An arginine, the second of an adjacent pair in an exposed loop, sits at the heart of this site on a pentapeptide repeat-containing protein from Alphaproteobacteria. The binder is an antibody Fv, numbered sequentially along each chain. All structures and outcomes here are model predictions, and experiments might show something different.

Target sequence: MRQLVRERPKPRVNISGAFIRRSGLEGADLSHADLSEADAANSSFRGADFENTNLRGTKLQGADLRDARNLTEEQIRSAVIDERTRLPDHLAHLSPGNS

Starting antibody: VH: QVQLVQSGAEVKKPGSSVKVSCKASGGSISRIDLSWVRQAPGQGLEWMGWIIPILGTANYAQKFQGRVIITADESSNTAYMELNSLKSEDTAVYYCAKADGFSLSKDEGEENRNFNIWGQGTMVTVSS VL: DIVLTQTPLSLPVSLGDQASISCRSSQSVLDDDDLYLLHWYLQKPGQSPKLLIYKVSNRASGVPDRFSGSGSGTDFTLKISRVEAEDLGVYFCSQFQEDHSATFGAGTKLELK

Modelled complex:
């Protein structure tokens, strides 16, 4: 059953280059957002939605991405991660020292 | 510089709810790191929760989880804190406050994470 | 959860006195850059809190240099070299935690003898 009152889509979020270190962003709707070059080190993205999110050059050292939704291998390969970055199970092979 | 103006004082009965507003001027509510902090009469400050509206994220202190809802409305440039199932110990002044150091602009952020801008406070009295 | 313990809770002074307020954290507050996210606020009667000192020792804009902060590990201090009437009120220490939450000390009331 669809919602009967559906206004318009949420505007795309552009936070390219933003400084968001150590932020609790659990469950955030980041779909279609531009996080390119953002500094999100040590932030929690548990359960956040990354559908079509731009992660090019995004600093994710120490970030917690467990249970992240719609996160792709291409997105993680385009971002900056380290051994402390926690990835969803299906992307665990991308962790430094697993390959 | 952002300024925060809150709604007026409220008197509520136990078991009811209150919704306090925090209107921003001089900047967009959607692009700030906003917390709610309360202060019971003669007591210290207690952090309740936080929102960054543009990122669609709100988080709550464990004590308030399930009773507090923090939201923002971009069209009115206003954030809200709703506290449900009120008790007499919820009698307090409720503040909204902007944290410093978070930035959505390239190269403007720094690791400060202090509350540099506060609303004027909203007294909520819960009594029979 | 981190607990901030302030001492004293009440500090009677005469104008011109030195004043010293302690804040002790139950856990170390270092961030990834070896910085402490411990801050001080002043709340005057009937007013909102205002930022005084951030990251241990940095004065906020407009704060006179008679205010200084220091400390490391779990022990932090706010000092006022010469108390003026405008300095009276309640002082709170505060810290941010890794989960984006904040905690506050119980406050120290600086008041005239």
């Amino acid at each position: 059953m669809r919602q009967l009152v559906r206004e318009r889509p949420k505007p795309r979020v552009n936070i390219s280059g933003a400084f968001i270190r150590r932020s609790g962003l659990e469950g955030a709707d980041l779909s279609h957002a531009d996080l390119s070059e953002a500094d999100a080190a040590n932030s929690s993205f548990r359960g956040a939605d990354f559908e079509n999110t731009n992660l090019r050059g995004t600093k994710l050292q120490g970030a917690d991405l467990r249970d992240a939704r719609n996160l792709t291998e291409e997105q993680i390969r385009s971002a900056v991660i380290d051994e402390r970055t926690r990835l969803p199970d299906h992307l665990a092979h991308l962790s430094p020292g697993n390959s | 510089q952002v300024q925060l103006v809150q709604s007026g004082a409220e008197v509520k009965k136990p078991g009811s709810s209150v919704k306090v507003s925090c209107k921003a001027s001089g900047g967009s509510i959607s692009r700030i790191d906003l917390s709610w902090v309360r202060q019971a009469p003669g007591q210290g400050l207690e952090w309740m929760g936080w929102i960054i509206p543009i990122l669609g994220t709100a988080n709550y202190a464990q004590k308030f989880q399930g009773r507090v809802i923090i939201t923002a409305d971009e069209s009115s440039n206003t954030a809200y804190m709703e506290l449900n199932s009120l008790k007499s110990e919820d009698t307090a002044v409720y503040y909204c406050a902007k944290a410093d150091g978070f930035s959505l602009s390239k190269d403007e952020g720094e690791e400060n994470r202090n509350f540099n801008i506060w609303g004027q406070g909203t007294m909520v009295t819960v009594s029979s | 959860d981190i607990v901030l313990t302030q001492t004293p809770l009440s500090l009677p002074v005469s104008l011109g006195d030195q004043a010293s307020i302690s804040c002790r954290s139950s856990q170390s507050v270092l961030d990834d850059d070896d910085l402490y996210l411990l801050h001080w606020y002043l709340q005057k009667p009937g007013q909102s809190p205002k930022l005084l000192i951030y990251k241990v020792s940095n004065r906020a804009s407009g704060v006179p240099d008679r205010f200084s902060g220091s400390g490391s590990g779990t022990d932090f201090t706010l000092k006022i070299s010469r108390v003026e009437a405008e300095d009276l009120g309640v002082y709170f220490c505060s810290q941010f935690q890794e989960d984006h939450s904040a905690t506050f000390g119980a406050g120290t009331k600086l008041e005239l003898k």

At the outset, heavy-chain CDR-H2 and CDR-H3 cover a largely hydrophobic stretch of the target, while acidic residues from both chains meet its Arg21 and Arg22. Each mutant is built from, and compared with, the best design so far, called the parent.

## Mutant 1

Problem: After replacing light-chain Leu37 with Tyr, how well is the antibody predicted to bind?

Solution: Probably less well than before. In the parent, this CDR-L1 leucine only grazes the target's Arg22. The mutant cannot be placed reliably on the target, so no new contacts explain the decline. The parent stays.

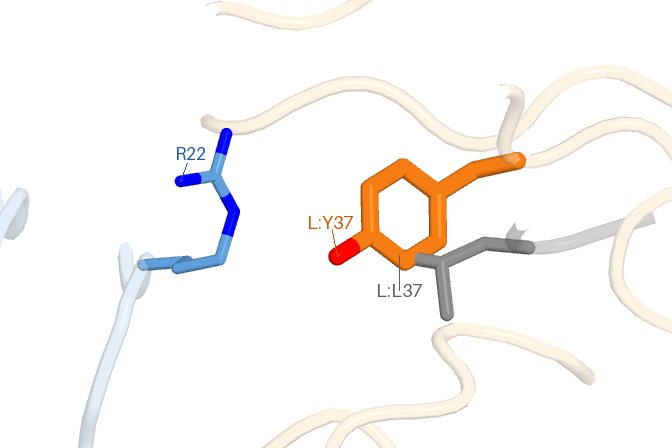
Light-chain Leu37 to Tyr beside Arg22, with the old side chain gray, the new one orange and the target blue. These views use one predicted model apiece and draw its polar contacts as dashes; only those that persist from model to model count as bonds in the text.

## Mutant 2

Problem: Is any binding benefit predicted from heavy-chain Thr57 to Val with Ser103 to Ala?

Solution: No benefit and no harm are expected. Position 57 in CDR-H2 moves from the target's Leu25 to Ala28. In CDR-H3, Ala103 keeps serine's backbone hydrogen bond to the target's Phe19 and adds packing there. Gains elsewhere, including a salt bridge to the target's Arg21, may be offset by lost contacts with its Gly24 and Ile15. The parent is retained.

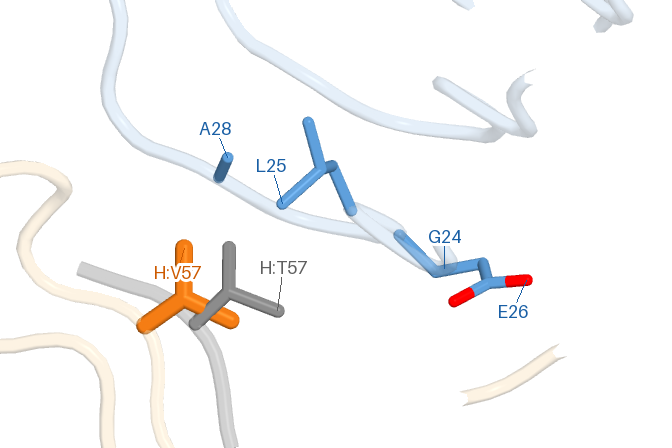
Heavy-chain Thr57 to Val, with the target's Gly24, Leu25, Glu26 and Ala28.

## Mutant 3

Problem: Could heavy-chain Ser103 to Ala with light-chain Phe96 to His cost some predicted grip?

Solution: No, the modelled grip tightens. The backbone bond from position 103 to the target's Phe19 persists, as it needs no hydroxyl. Position 96 in CDR-L3 has no consistent target contact either way. Heavy-chain Phe102 gains packing on the target's Ile15 and Ala18, which may help, but neither replacement can be credited alone. Both enter the new parent.

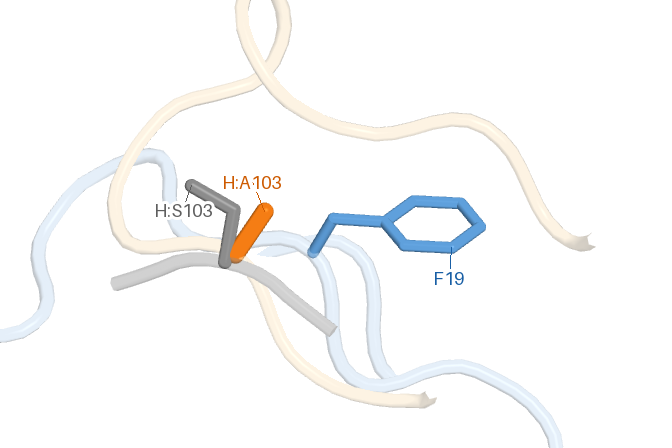
Heavy-chain Ser103 to Ala beside the target's Phe19.

## Mutant 4

Problem: True or false: heavy-chain Ser28 to Pro with light-chain Leu35 to Asn would boost predicted affinity.

Solution: False; predicted affinity falls sharply. Ser28 in CDR-H1 has no lasting target contact, and Leu35 in CDR-L1 just brushes the target's Arg22. The mutant has no dependable binding position. Such slight contacts do not explain the loss, though either replacement might reshape its loop. Both are discarded.

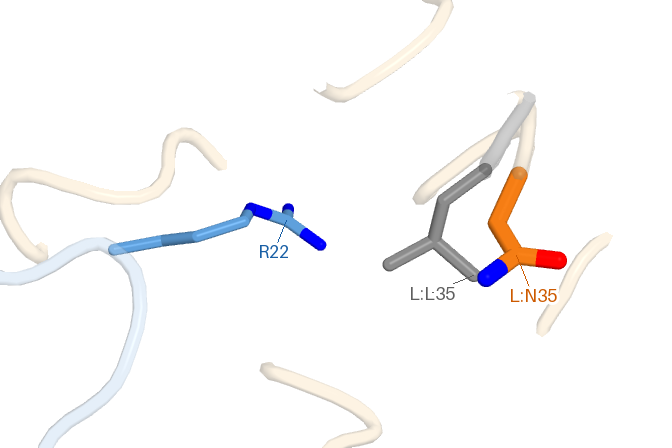
Light-chain Leu35 to Asn near the target's Arg22, laid onto the parent's pose.

## Mutant 5

Problem: Does light-chain His100 to Gly reduce the predicted hold on the target?

Solution: Yes, the modelled hold is greatly reduced. This CDR-L3 histidine lies against the target's Ser23 and hydrogen-bonds to it. Glycine has no side chain for either job and may loosen the loop, which could explain why no convincing complex emerges. His100 stays.

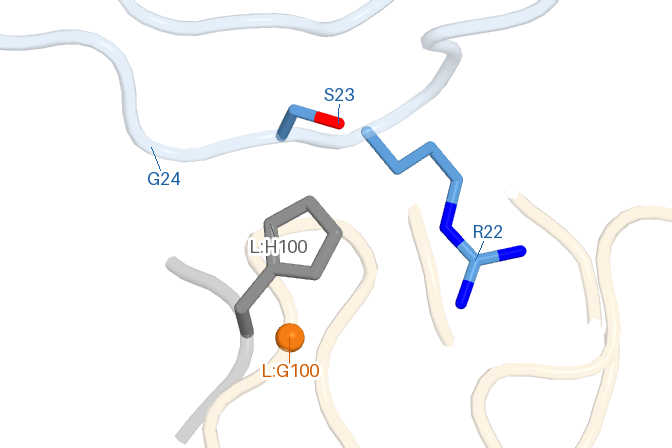
Light-chain His100 to Gly with the target's Arg22, Ser23 and Gly24, laid onto the parent's pose.

## Mutant 6

Problem: Identify the predicted impact of heavy-chain Ser105 to Asn with Arg113 to Phe on binding strength.

Solution: Computed binding strength increases. Both positions lie in CDR-H3, where residue 105 skims the target's Gly17 to Phe19 before and after. Arg113 hydrogen-bonds to the backbone of the target's Arg22 but also brings two positive charges together. Phe113 gives up that bond and packs on the target's Phe19 and Arg22, while heavy-chain Lys106 also settles on Phe19. Relief of repulsion is a plausible cause, though the replacements are not separated. Both carry forward.

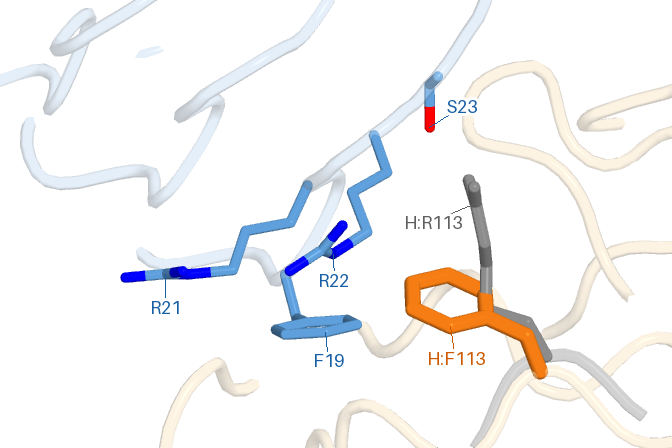
Heavy-chain Arg113 to Phe, with the target's Phe19, Arg21, Arg22 and Ser23.

## Mutant 7

Problem: With heavy-chain Ile52 to Val and Lys106 to Gly, how well should the antibody bind in the model?

Solution: Probably far less well. Ile52 in CDR-H2 lightly touches the target's Ile20 and Leu25. Lys106 in CDR-H3 does much more, hydrogen-bonding to the backbone of the target's Gly17 and Glu37 and packing on Gly17, Phe19 and Asp39. The mutant finds no reliable placement. Losing the lysine is the likelier cause, although Val52 may contribute. Neither is kept.

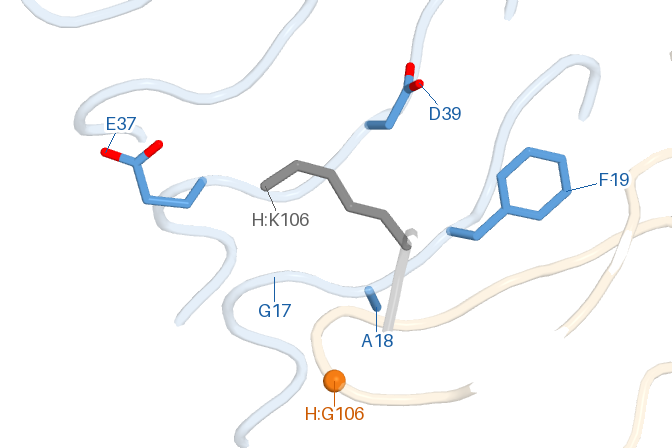
Heavy-chain Lys106 to Gly with the target's Gly17, Ala18, Phe19, Glu37 and Asp39, laid onto the parent's pose.

## Mutant 8

Problem: Does the model show any binding benefit from heavy-chain Ile54 to Ser with Lys106 to Ile?

Solution: None; the pair is a predicted liability. Ile54 in CDR-H2 rests on the target's Ile15, which the smaller serine hardly reaches. Ile106 retains the backbone bond to the target's Gly17 and packing on Asp39, but loses the Glu37 bond and packing on Gly17 and Phe19. Either shortened side chain could be responsible. The parent stands.

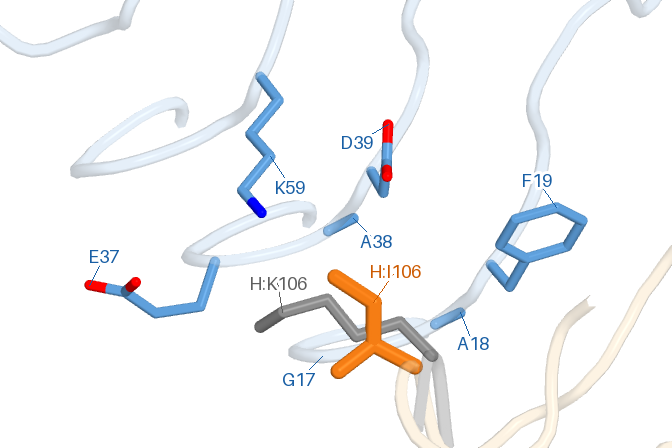
Heavy-chain Lys106 to Ile, with the target's Gly17 to Phe19, Glu37 to Asp39, and Lys59.

## Mutant 9

Problem: Could light-chain Asp99 to Ile loosen the computed grip?

Solution: No, the predicted grip tightens. In CDR-L3, aspartate grazes the target's Arg22 and Gly24, and isoleucine grazes Arg22, Ser23 and Asn42. Heavy-chain Asn59 gains a hydrogen bond to the target's Glu26, while light-chain His100 loses its bond to Ser23. The light contacts at position 99 leave the cause unclear, and the effect may be indirect. This mutant becomes the parent.

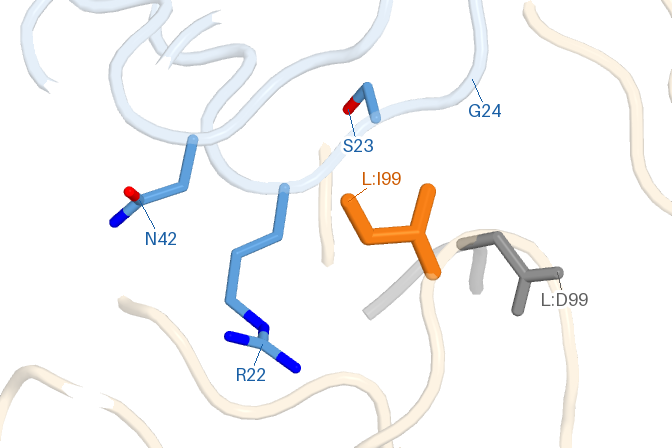
Light-chain Asp99 to Ile, with the target's Arg22, Ser23, Gly24 and Asn42.

## Mutant 10

Problem: True or false: heavy-chain Ala58 to Thr with Gly109 to Ala would raise computed affinity.

Solution: False; predicted affinity stays about level. Thr58 in CDR-H2 comes just within reach of the target's Gly24. In CDR-H3, the methyl of Ala109 turns a glancing contact with the target's Phe19 into packing. Heavy-chain Phe113 gains contacts, but Glu111 stops packing on the target's Arg22, so the changes may cancel. Neither replacement is adopted.

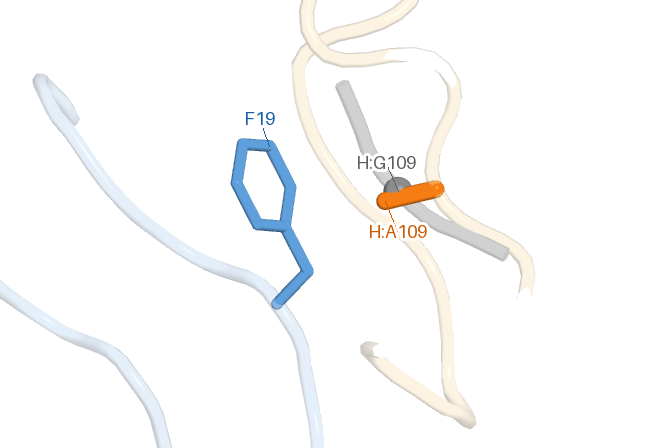
Heavy-chain Gly109 to Ala beside the target's Phe19.

## Mutant 11

Problem: Does light-chain Leu37 to Tyr with Gln97 to Leu reduce the modelled hold?

Solution: Yes, the predicted hold is reduced. Tyr37 loses leucine's faint contact with the target's Arg22. Leu97 in CDR-L3 still bonds to that arginine through its backbone, but light-chain His100 no longer packs on the target's Ser23. Tyr37 fared poorly alone in an earlier parent, so Leu97 need not be to blame. The parent is unchanged.

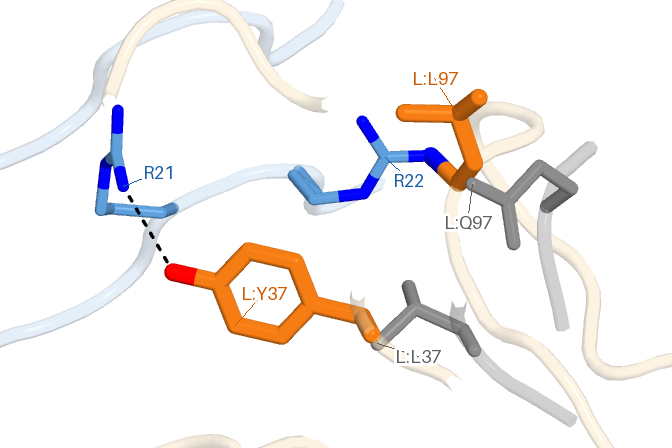
Light-chain Gln97 to Leu and Leu37 to Tyr, with the target's Arg21 and Arg22.

## Mutant 12

Problem: How do heavy-chain Leu55 to Gly and light-chain Asp32 to Glu together affect predicted binding strength?

Solution: Computed binding strength decreases greatly. Leu55 in CDR-H2 sits against the target's Ile15, whereas Asp32 in CDR-L1 only skirts its Arg84. No trustworthy complex is obtained. Stripping away a hydrophobic side chain seems more disruptive than lengthening an acidic one, but the pair cannot settle this. Both are dropped.

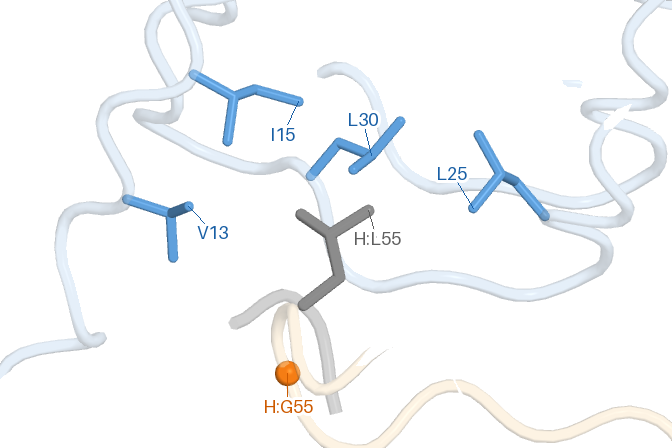
Heavy-chain Leu55 to Gly with the target's Val13, Ile15, Leu25 and Leu30, laid onto the parent's pose.

## Mutant 13

Problem: After heavy-chain Gly101 and Gly109 both become Leu, how well is the antibody expected to bind?

Solution: Probably much less well. Leu101 skims the target's Phe19, Ile20, Arg21 and Ser23, as glycine does, and Leu109 adds packing on Phe19. However, heavy-chain Lys106 loses its hydrogen bonds to the target's Gly17 and Glu37. The added bulk may distort CDR-H3 and pull the lysine away. The glycines remain.

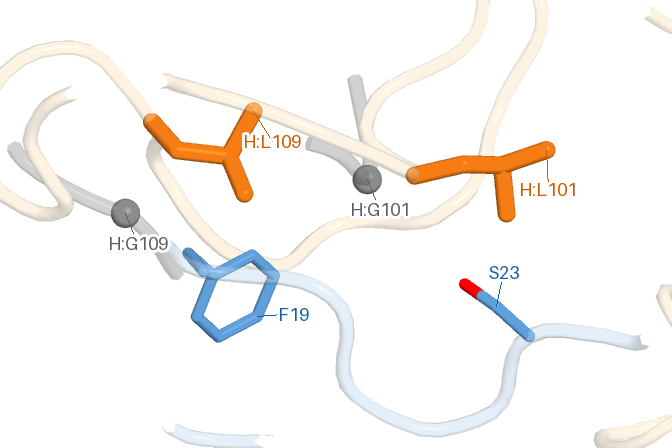
Heavy-chain Gly101 to Leu and Gly109 to Leu, with the target's Phe19 and Ser23.

## Mutant 14

Problem: Is any binding benefit computed for light-chain Leu37 to Tyr alone in the present parent?

Solution: None; it is a predicted liability. Here tyrosine packs on the target's Arg22, which leucine scarcely touches, so the contacts do not explain the decline. Every mutant carrying Tyr37 fares worse, whether or not the ring reaches the target, suggesting that it suits CDR-L1 poorly. Leu37 stays.

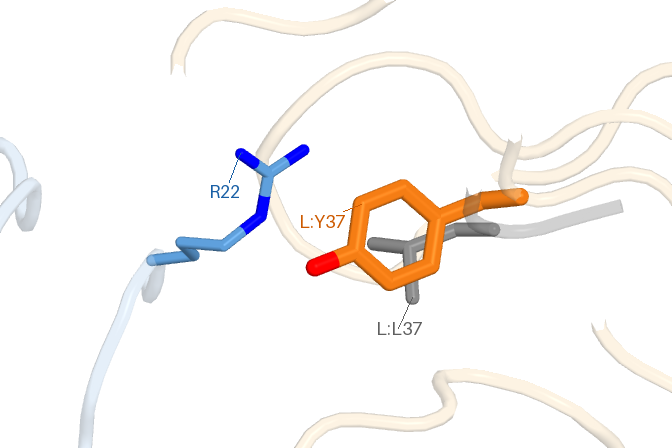
Light-chain Leu37 to Tyr beside the target's Arg22.

## Mutant 15

Problem: Could heavy-chain Gly101 to Val with light-chain Ile99 to His cost some modelled grip?

Solution: No, the predicted grip stays about as before. Val101, like glycine, touches the target only lightly. His99 goes beyond isoleucine's glancing contacts to pack on the target's Gly24 and Ser44. Light-chain His100 gains packing on the target's Arg22 as heavy-chain Glu111 loses it, perhaps an even exchange. The parent is kept.

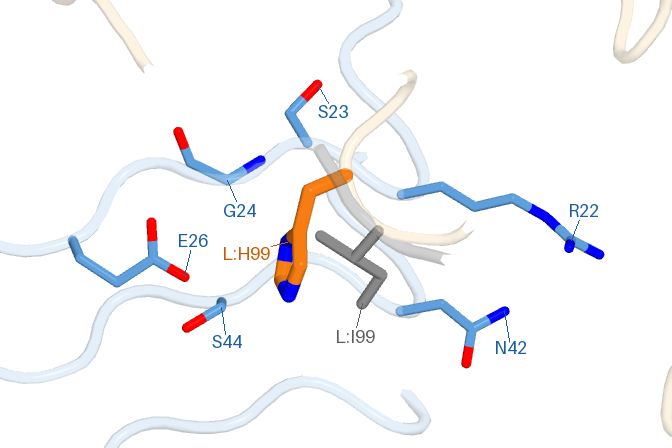
Light-chain Ile99 to His, with the target's Arg22, Ser23, Gly24, Glu26, Asn42 and Ser44.

## Mutant 16

Problem: True or false: heavy-chain Ile54 to Phe would boost predicted affinity.

Solution: False; modelled affinity drops steeply. Isoleucine packs on the target's Ile15, while phenylalanine spreads across Val13, Asn14 and Ile15. Heavy-chain Glu111 loses packing on the target's Arg22, but that also happens in harmless mutants, so the contacts leave the drop unexplained. Together with the Ser54 mutant, this suggests that the position needs a side chain near isoleucine's size. Ile54 remains.

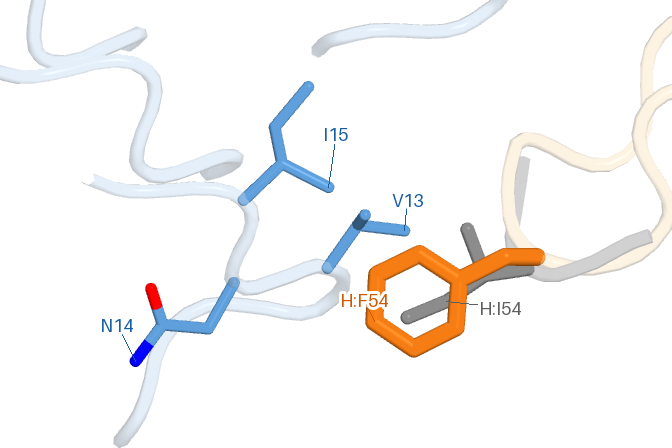
Heavy-chain Ile54 to Phe, with the target's Val13, Asn14 and Ile15.

## Mutant 17

Problem: Does heavy-chain Ser30 to Lys weaken the predicted hold?

Solution: No, the computed hold is essentially unaffected. Neither residue at this CDR-H1 position contacts the target consistently, so the new charge probably has little to act on. The parent stays.

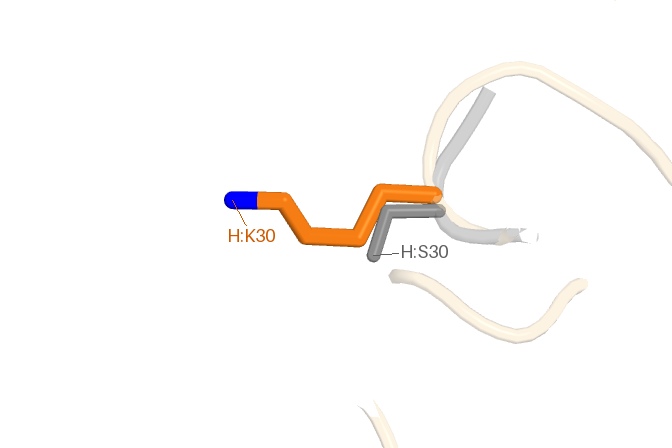
Heavy-chain Ser30 to Lys, with no target residue close enough to be drawn.

## The best design and what the target wants

Mutant 9 is the best design, predicted to bind far better than the starting antibody, with moderate confidence in its interface. It carries heavy-chain Ser103 to Ala, Ser105 to Asn and Arg113 to Phe, plus light-chain Phe96 to His and Asp99 to Ile.

Final antibody: VH: QVQLVQSGAEVKKPGSSVKVSCKASGGSISRIDLSWVRQAPGQGLEWMGWIIPILGTANYAQKFQGRVIITADESSNTAYMELNSLKSEDTAVYYCAKADGFALNKDEGEENFNFNIWGQGTMVTVSS VL: DIVLTQTPLSLPVSLGDQASISCRSSQSVLDDDDLYLLHWYLQKPGQSPKLLIYKVSNRASGVPDRFSGSGSGTDFTLKISRVEAEDLGVYFCSQHQEIHSATFGAGTKLELK

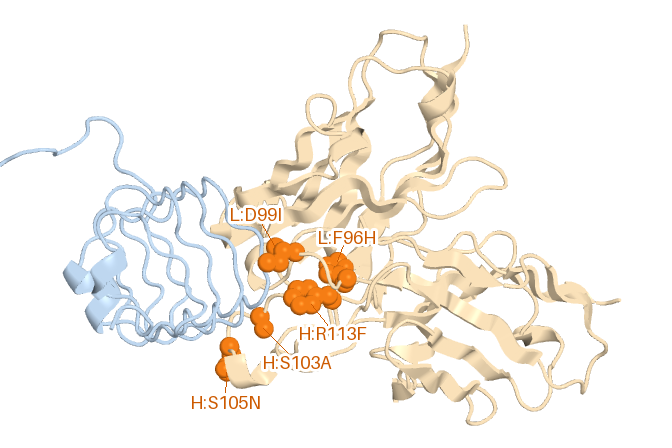
The final complex, with the target pale blue, the antibody pale orange and side chains that differ from the start as orange spheres.

The predictions favor medium-sized aliphatic side chains, heavy-chain Ile54 and Leu55, against the target's Ile15, with aromatic heavy-chain Phe102 covering the target's Ala18 and Ile20. CDR-H3 is best left able to form backbone bonds from position 103 to the target's Phe19 and from position 106 to its Gly17. A long lysine at 106 also reaches the target's Glu37.

Around the target's arginine pair, the models favor acidic or aromatic partners: heavy-chain Glu111 and light-chain Asp33 form salt bridges with Arg21, and heavy-chain Phe113 lies on Arg22. The target's stretch from Ser23 to Glu26 suits the polar ring of light-chain His100, supported by heavy-chain Trp50 and Asn59. Light-chain position 99 does better with isoleucine than aspartate.

The predictions argue against tyrosine at light-chain 37, glycine at light-chain 100 and phenylalanine at heavy-chain 54. Less certainly, since the evidence comes from paired replacements, they discourage positive charge beside the target's Arg22, shrinking heavy-chain 54, 55 or 106, and putting leucine at both heavy-chain 101 and 109.